Designing a minibinder against an esterase

The starting design is a 77-residue minibinder that lays its third strand along an esterase strand and rests its second helix on a largely hydrophobic surface beside it. All structures and binding outcomes here come from computer modelling, not from experiment.

The target sequence is: MQVVQKFLWNDRFVTVAMPVGYDEQNPKPFKTVIVQDGDYIFNKLIEDKPRNIMYVGIEPVDRNREYTPWEEKVDQAHYAGNANQYLDMLEFELIPFLKEHYHIFDEAEYLAIGGGSFGALVSLYALLTRPHLFGSYILMSASMWYPNFLDFIKNSKSIEYPRHIYWYVVSKTG

The starting binder is: MKKRKIEKIRDVNGHPVYRLTRDDGSFIYFVVMNTTDVAELDLSLYLSEDIDEEDEEDIYQLVFDIVLEDMEEEDEE

Binder residues 27 to 35 form backbone hydrogen bonds along target R163 to S171. On the second helix, binder Y60, V63, F64 and V67 cover a patch that includes target I41, L45, I138, M140, Y166 and Y168, while acidic side chains pair with target K49 and R51. Every change below is made in the binder, and each variant is compared with the parent sequence, the best design up to that point.

Binder Q61 rests against target K44, and binder E72 forms a salt bridge with target R51. Does predicted binding rise after Q61->D/E72->P? No, it falls. D61 gains salt bridges to target K49 and R51, but P72 only grazes target E109. The lost bridge at position 72 and proline's poor fit in a helix may outweigh the gain, though the two changes are not separated.

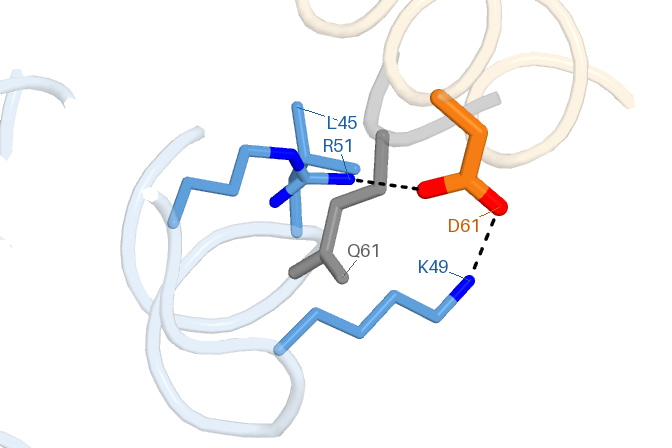
Q61->D near target L45, K49 and R51, with the old binder overlaid on the new pose; in close-ups the old side chain is gray, the new one orange and the target blue. In every panel, a dashed line is a polar contact in that particular model; only those that persist from model to model count as bonds in the text.

Binder D37 and L47 lightly brush target S158 and V169, respectively, and binder E69 pairs with target K49. How does D37->F/L47->N/E69->P rate as a modification? Very harmful, by prediction. The model finds no reliable bound arrangement. Proline may disrupt the second helix and asparagine may weaken the first, but no single change can be blamed.

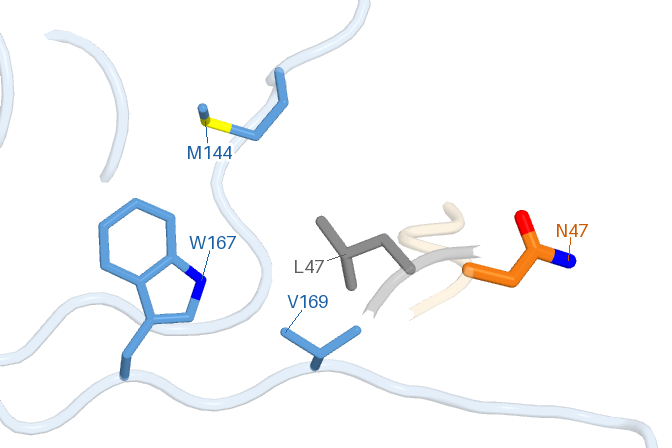
L47->N with target M144, W167 and V169.

Binder M33 lies against target I165, binder V67 against target I138 and Y166, and binder L68 against target R51, I53 and Y55. Would M33->S/V67->E/L68->I be expected to raise or lower binding? Lower it, most likely. The binder shifts. S33 keeps only the backbone hydrogen bond, E67 pairs with target K31, and I68 just skims target N52. One new salt bridge seems a poor exchange for so much nonpolar packing.

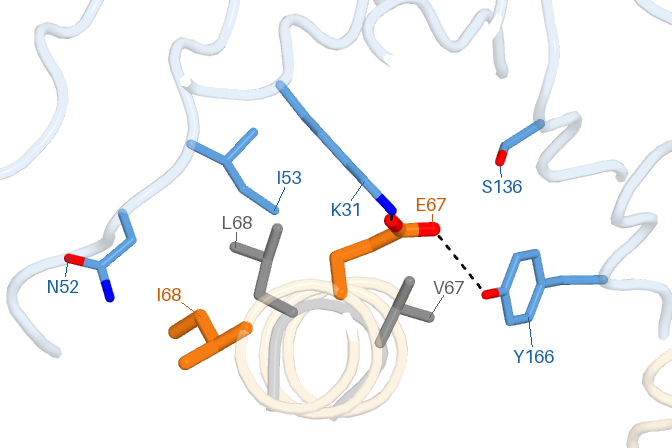
V67->E/L68->I with target K31, N52, I53, S136 and Y166, the old binder overlaid on the new pose.

Binder E53 hardly reaches target S141, while binder D65 touches target L45 and pairs with target R51. Is E53->T/D65->W favourable or unfavourable for predicted binding? Strongly unfavourable. No dependable complex emerges. A bulky, uncharged ring may fit badly where aspartate met arginine, although the change at position 53 could also contribute.

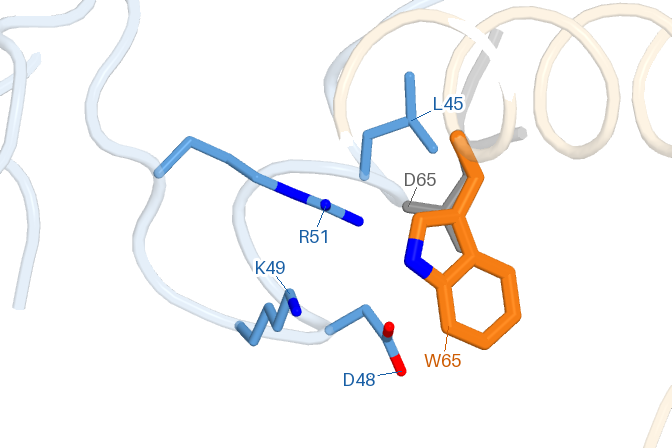
D65->W with target L45, D48, K49 and R51.

Binder Y60 nestles among target Y40, I41, G116 and M140. Is the Y60->E variant predicted to be better, worse or tied? Worse. Of those partners, E60 keeps only M140. This lone change suggests that the site needs the broad surface of the ring, which a smaller, charged side chain cannot supply.

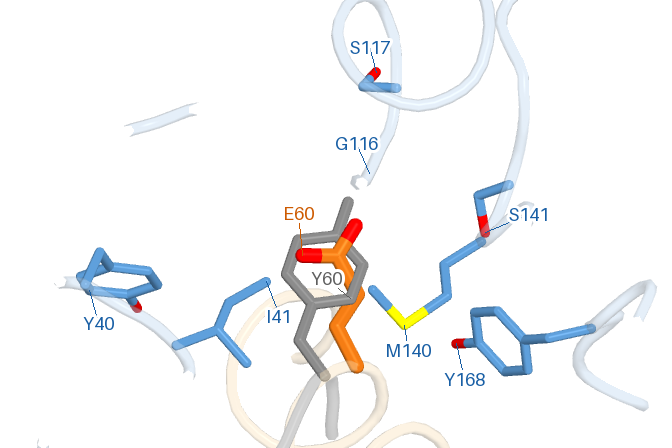
Y60->E with target Y40, I41, G116, S117, M140, S141 and Y168.

Binder Y46 makes only glancing contact with target V169. Is it true that Y46->H would outperform the parent sequence in the model? False, the two roughly tie. H46 has no lasting contact with the target, so there was probably little here to lose.

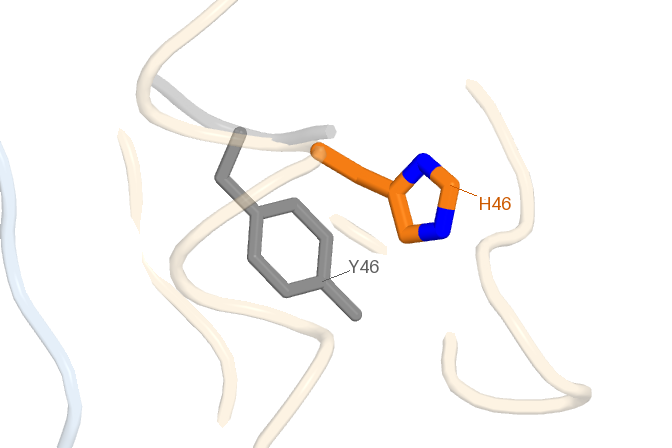
Y46->H, with no target residue near enough to draw.

Binder M71 sits against target I138 and Y166. Does predicted binding rise after M71->R? No, it falls. R71 hydrogen bonds to target H164, but it leaves the hydrophobic patch and comes close to the positive charge of target K31, and the binder shifts. Repulsion and lost packing are the likely costs.

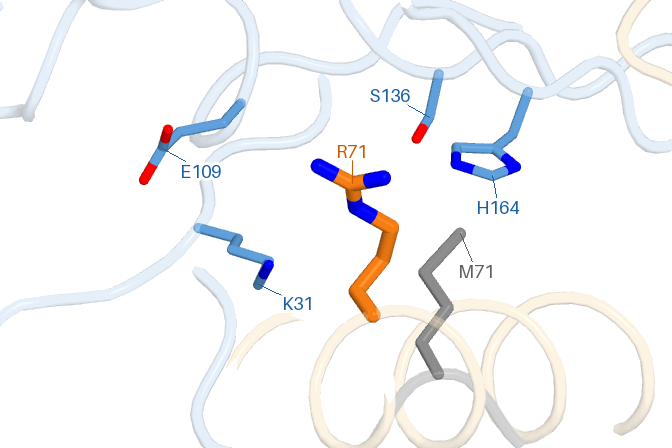
M71->R with target K31, E109, S136 and H164, the old binder overlaid on the new pose.

Binder V32 contacts target Y166, and binder V63 contacts target M140 and Y168. How does V32->T/V63->E rate as a modification? Harmful, most likely. T32 only brushes target I165 and Y166, and E63 scarcely meets target M140. Both changes bring polar groups to nonpolar contacts, so either could account for the predicted loss.

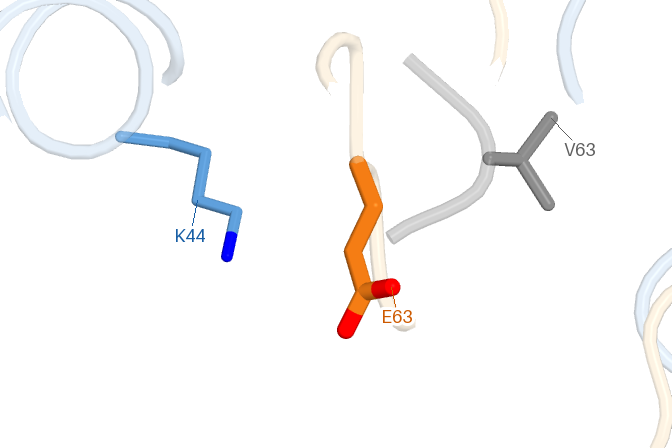
V63->E with target K44, the old binder overlaid on the new pose.

Binder V63 still rests on target M140 and Y168 in the parent sequence. Would V63->L be expected to raise or lower binding? Raise it, most likely. L63 reaches target I138, M140, Y166 and W167. The binder also repositions, with its Y29 switching backbone partners from target V169 to S171. The longer hydrophobic side chain appears to fill the patch better, and the new strand alignment may help too. This variant becomes the parent sequence.

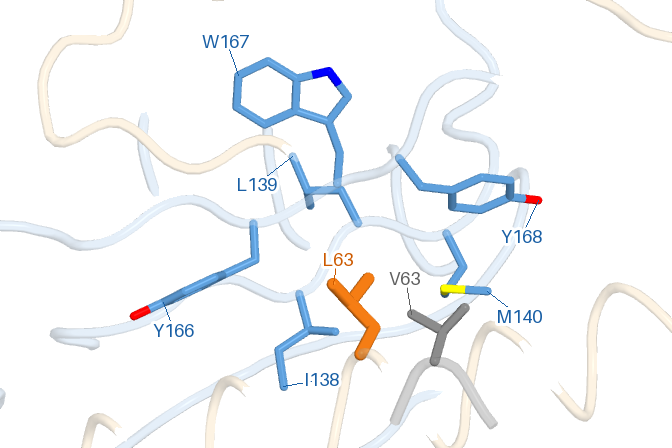
V63->L with target I138, L139, M140, Y166, W167 and Y168.

In the new parent sequence, binder loop residues T36 and S48 touch target R163 and V170, respectively. Is T36->S/S48->N favourable or unfavourable for predicted binding? Favourable. S36 makes a backbone hydrogen bond with target R163, and N48 lies along target Y168 to V170, hydrogen bonding to the backbone of Y168 and V170. Asparagine's amide can both donate and accept hydrogen bonds, which suits an exposed backbone, though the credit cannot be divided. Both changes are carried forward.

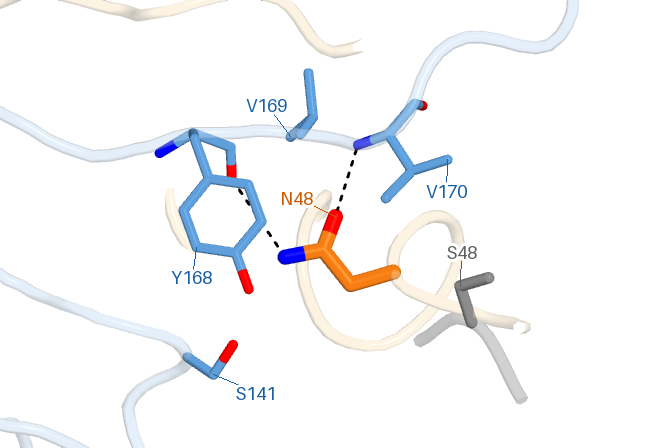
S48->N with target S141, Y168, V169 and V170, the old binder overlaid on the new pose.

Binder E73, late in the second helix, has no persistent target contact. Is the E73->K variant predicted to be better, worse or tied? Tied, more or less. K73 finds no regular partner either, which probably explains why reversing the charge matters so little. The parent sequence keeps E73.

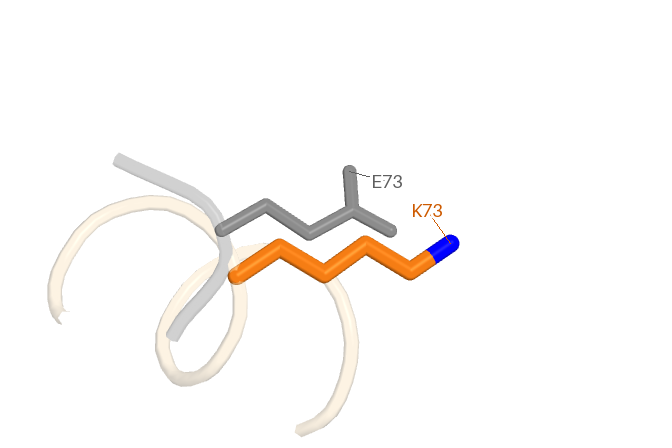
E73->K, with no target residue near enough to draw.

Binder I51 now touches target Y168 and V170, binder F64 covers target V33, V35, L45 and I138, and binder L68 meets target R51 and I53. Is it true that I51->V/F64->M/L68->A would outperform the parent sequence in the model? True, and by a wide margin. V51 loosens its contacts, A68 keeps only target R51, and M64 fits among target V33, L45, R51, Y55 and I138. Elsewhere, binder E56 gains a hydrogen bond to target Y168, and binder Y60 gains one to the backbone of target G115. Smaller or more flexible side chains may let the helix settle more comfortably, but the gain belongs to the set. All three changes join the parent sequence.

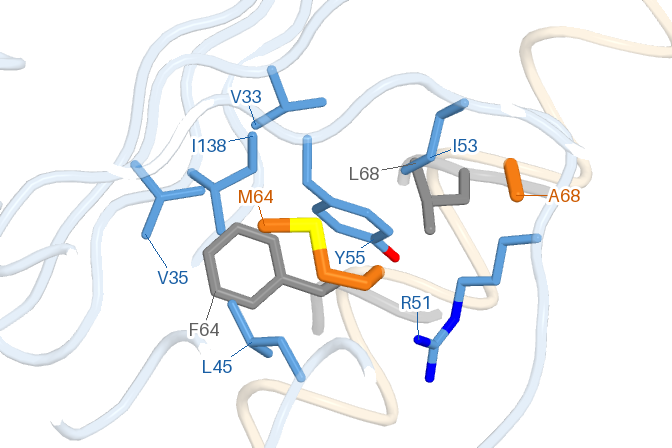
F64->M/L68->A with target V33, V35, L45, R51, I53, Y55 and I138.

Binder Q61 now lies against target L45 and D48 and makes a backbone hydrogen bond with target R51. Does predicted binding rise after Q61->E? No, it stays about flat. E61 exchanges those contacts for a salt bridge with target K49, apparently an even trade. Q61 stays.

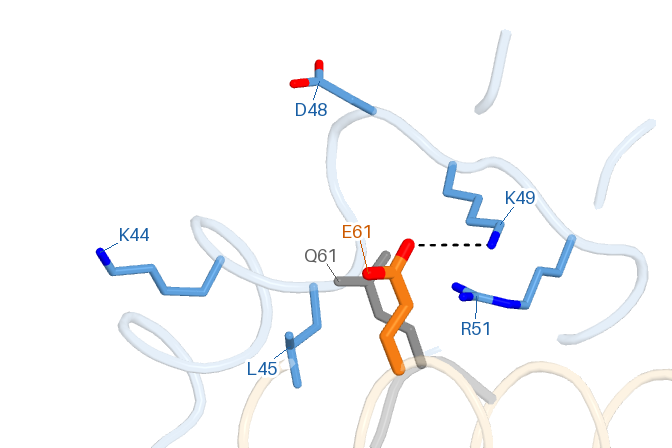
Q61->E with target K44, L45, D48, K49 and R51.

Binder L41 sits among target L124, L139, M144 and W167, binder L45 meets target M144 and W145, and binder A68 touches target R51. How does L41->M/L45->M/A68->V rate as a modification? Harmful, the model predicts. Both methionines keep the same partners and V68 adds target I53, so these contacts do not explain the decline. Hydrogen bonds from binder N34 to target H164 and from binder T35 to target W167 disappear, hinting at a disturbed fit along the strand.

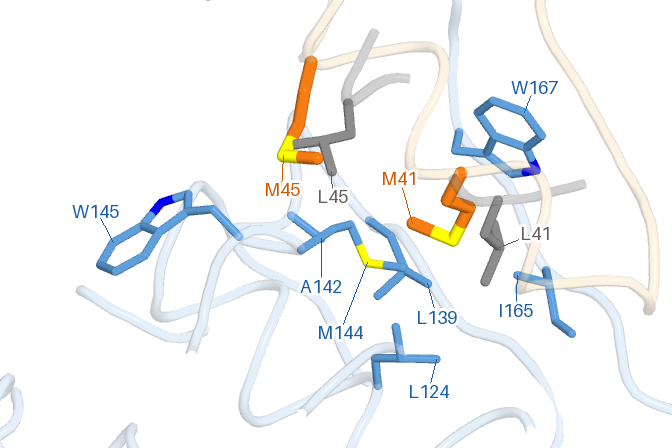
L41->M/L45->M with target L124, L139, A142, M144, W145, I165 and W167.

Binder Y29 pairs with the backbone of target S171 and covers target T173 and G174. Binder S44 skims target M144 and W167 to V169, and binder V67 rests on target I138 and Y166. Would Y29->E/S44->A/V67->A be expected to raise or lower binding? Neither; it would likely leave binding about unchanged. E29 pairs with the backbone of target S171 and K172, A44 settles against target W167, and A67 keeps valine's partners. Backbone pairing may make position 29 tolerant, or gains and losses may cancel. These changes are not kept.

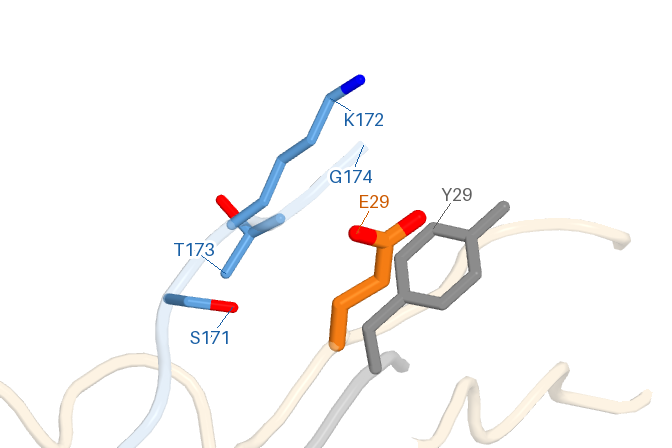
Y29->E with target S171, K172, T173 and G174.

The best design overall carries T36->S/S48->N/I51->V/V63->L/F64->M/L68->A. It is predicted to bind far better than the starting design, with a confidently modelled interface.

Its sequence is: MKKRKIEKIRDVNGHPVYRLTRDDGSFIYFVVMNTSDVAELDLSLYLNEDVDEEDEEDIYQLLMDIVAEDMEEEDEE

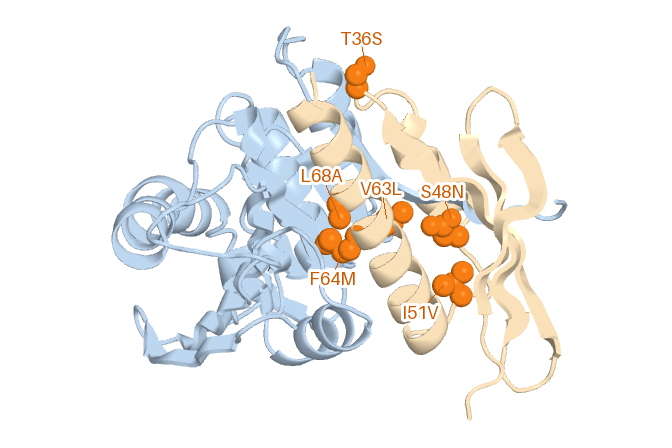
The final complex, with the target pale blue, the binder pale orange and side chains that differ from the start shown as orange spheres.

Against this target, the predictions favor a paired strand supported by hydrophobic helix faces. Binder positions 29, 31, 33 and 35 supply backbone hydrogen bonds to target S171, V169, W167 and I165. On the second helix, the clearest preferences are tyrosine over glutamate at 60 and leucine over valine at 63, both facing target I138 and M140. Flexible methionine at 64 and small side chains at 51 and 68 are favored as a group. Leucines at 41 and 45 cover the patch around target M144, asparagine at 48 meets the target backbone, and aspartate at 65 pairs with target K49 and R51.

The predictions argue against glutamate at 60 and against arginine at 71, near target K31. With less certainty, since the changes came in groups, they also discourage charge at 63 or 67, tryptophan at 65 and proline in the second helix. Positions 46 and 73 appear tolerant, and a new salt bridge offers no predicted gain in the variants where it costs existing packing.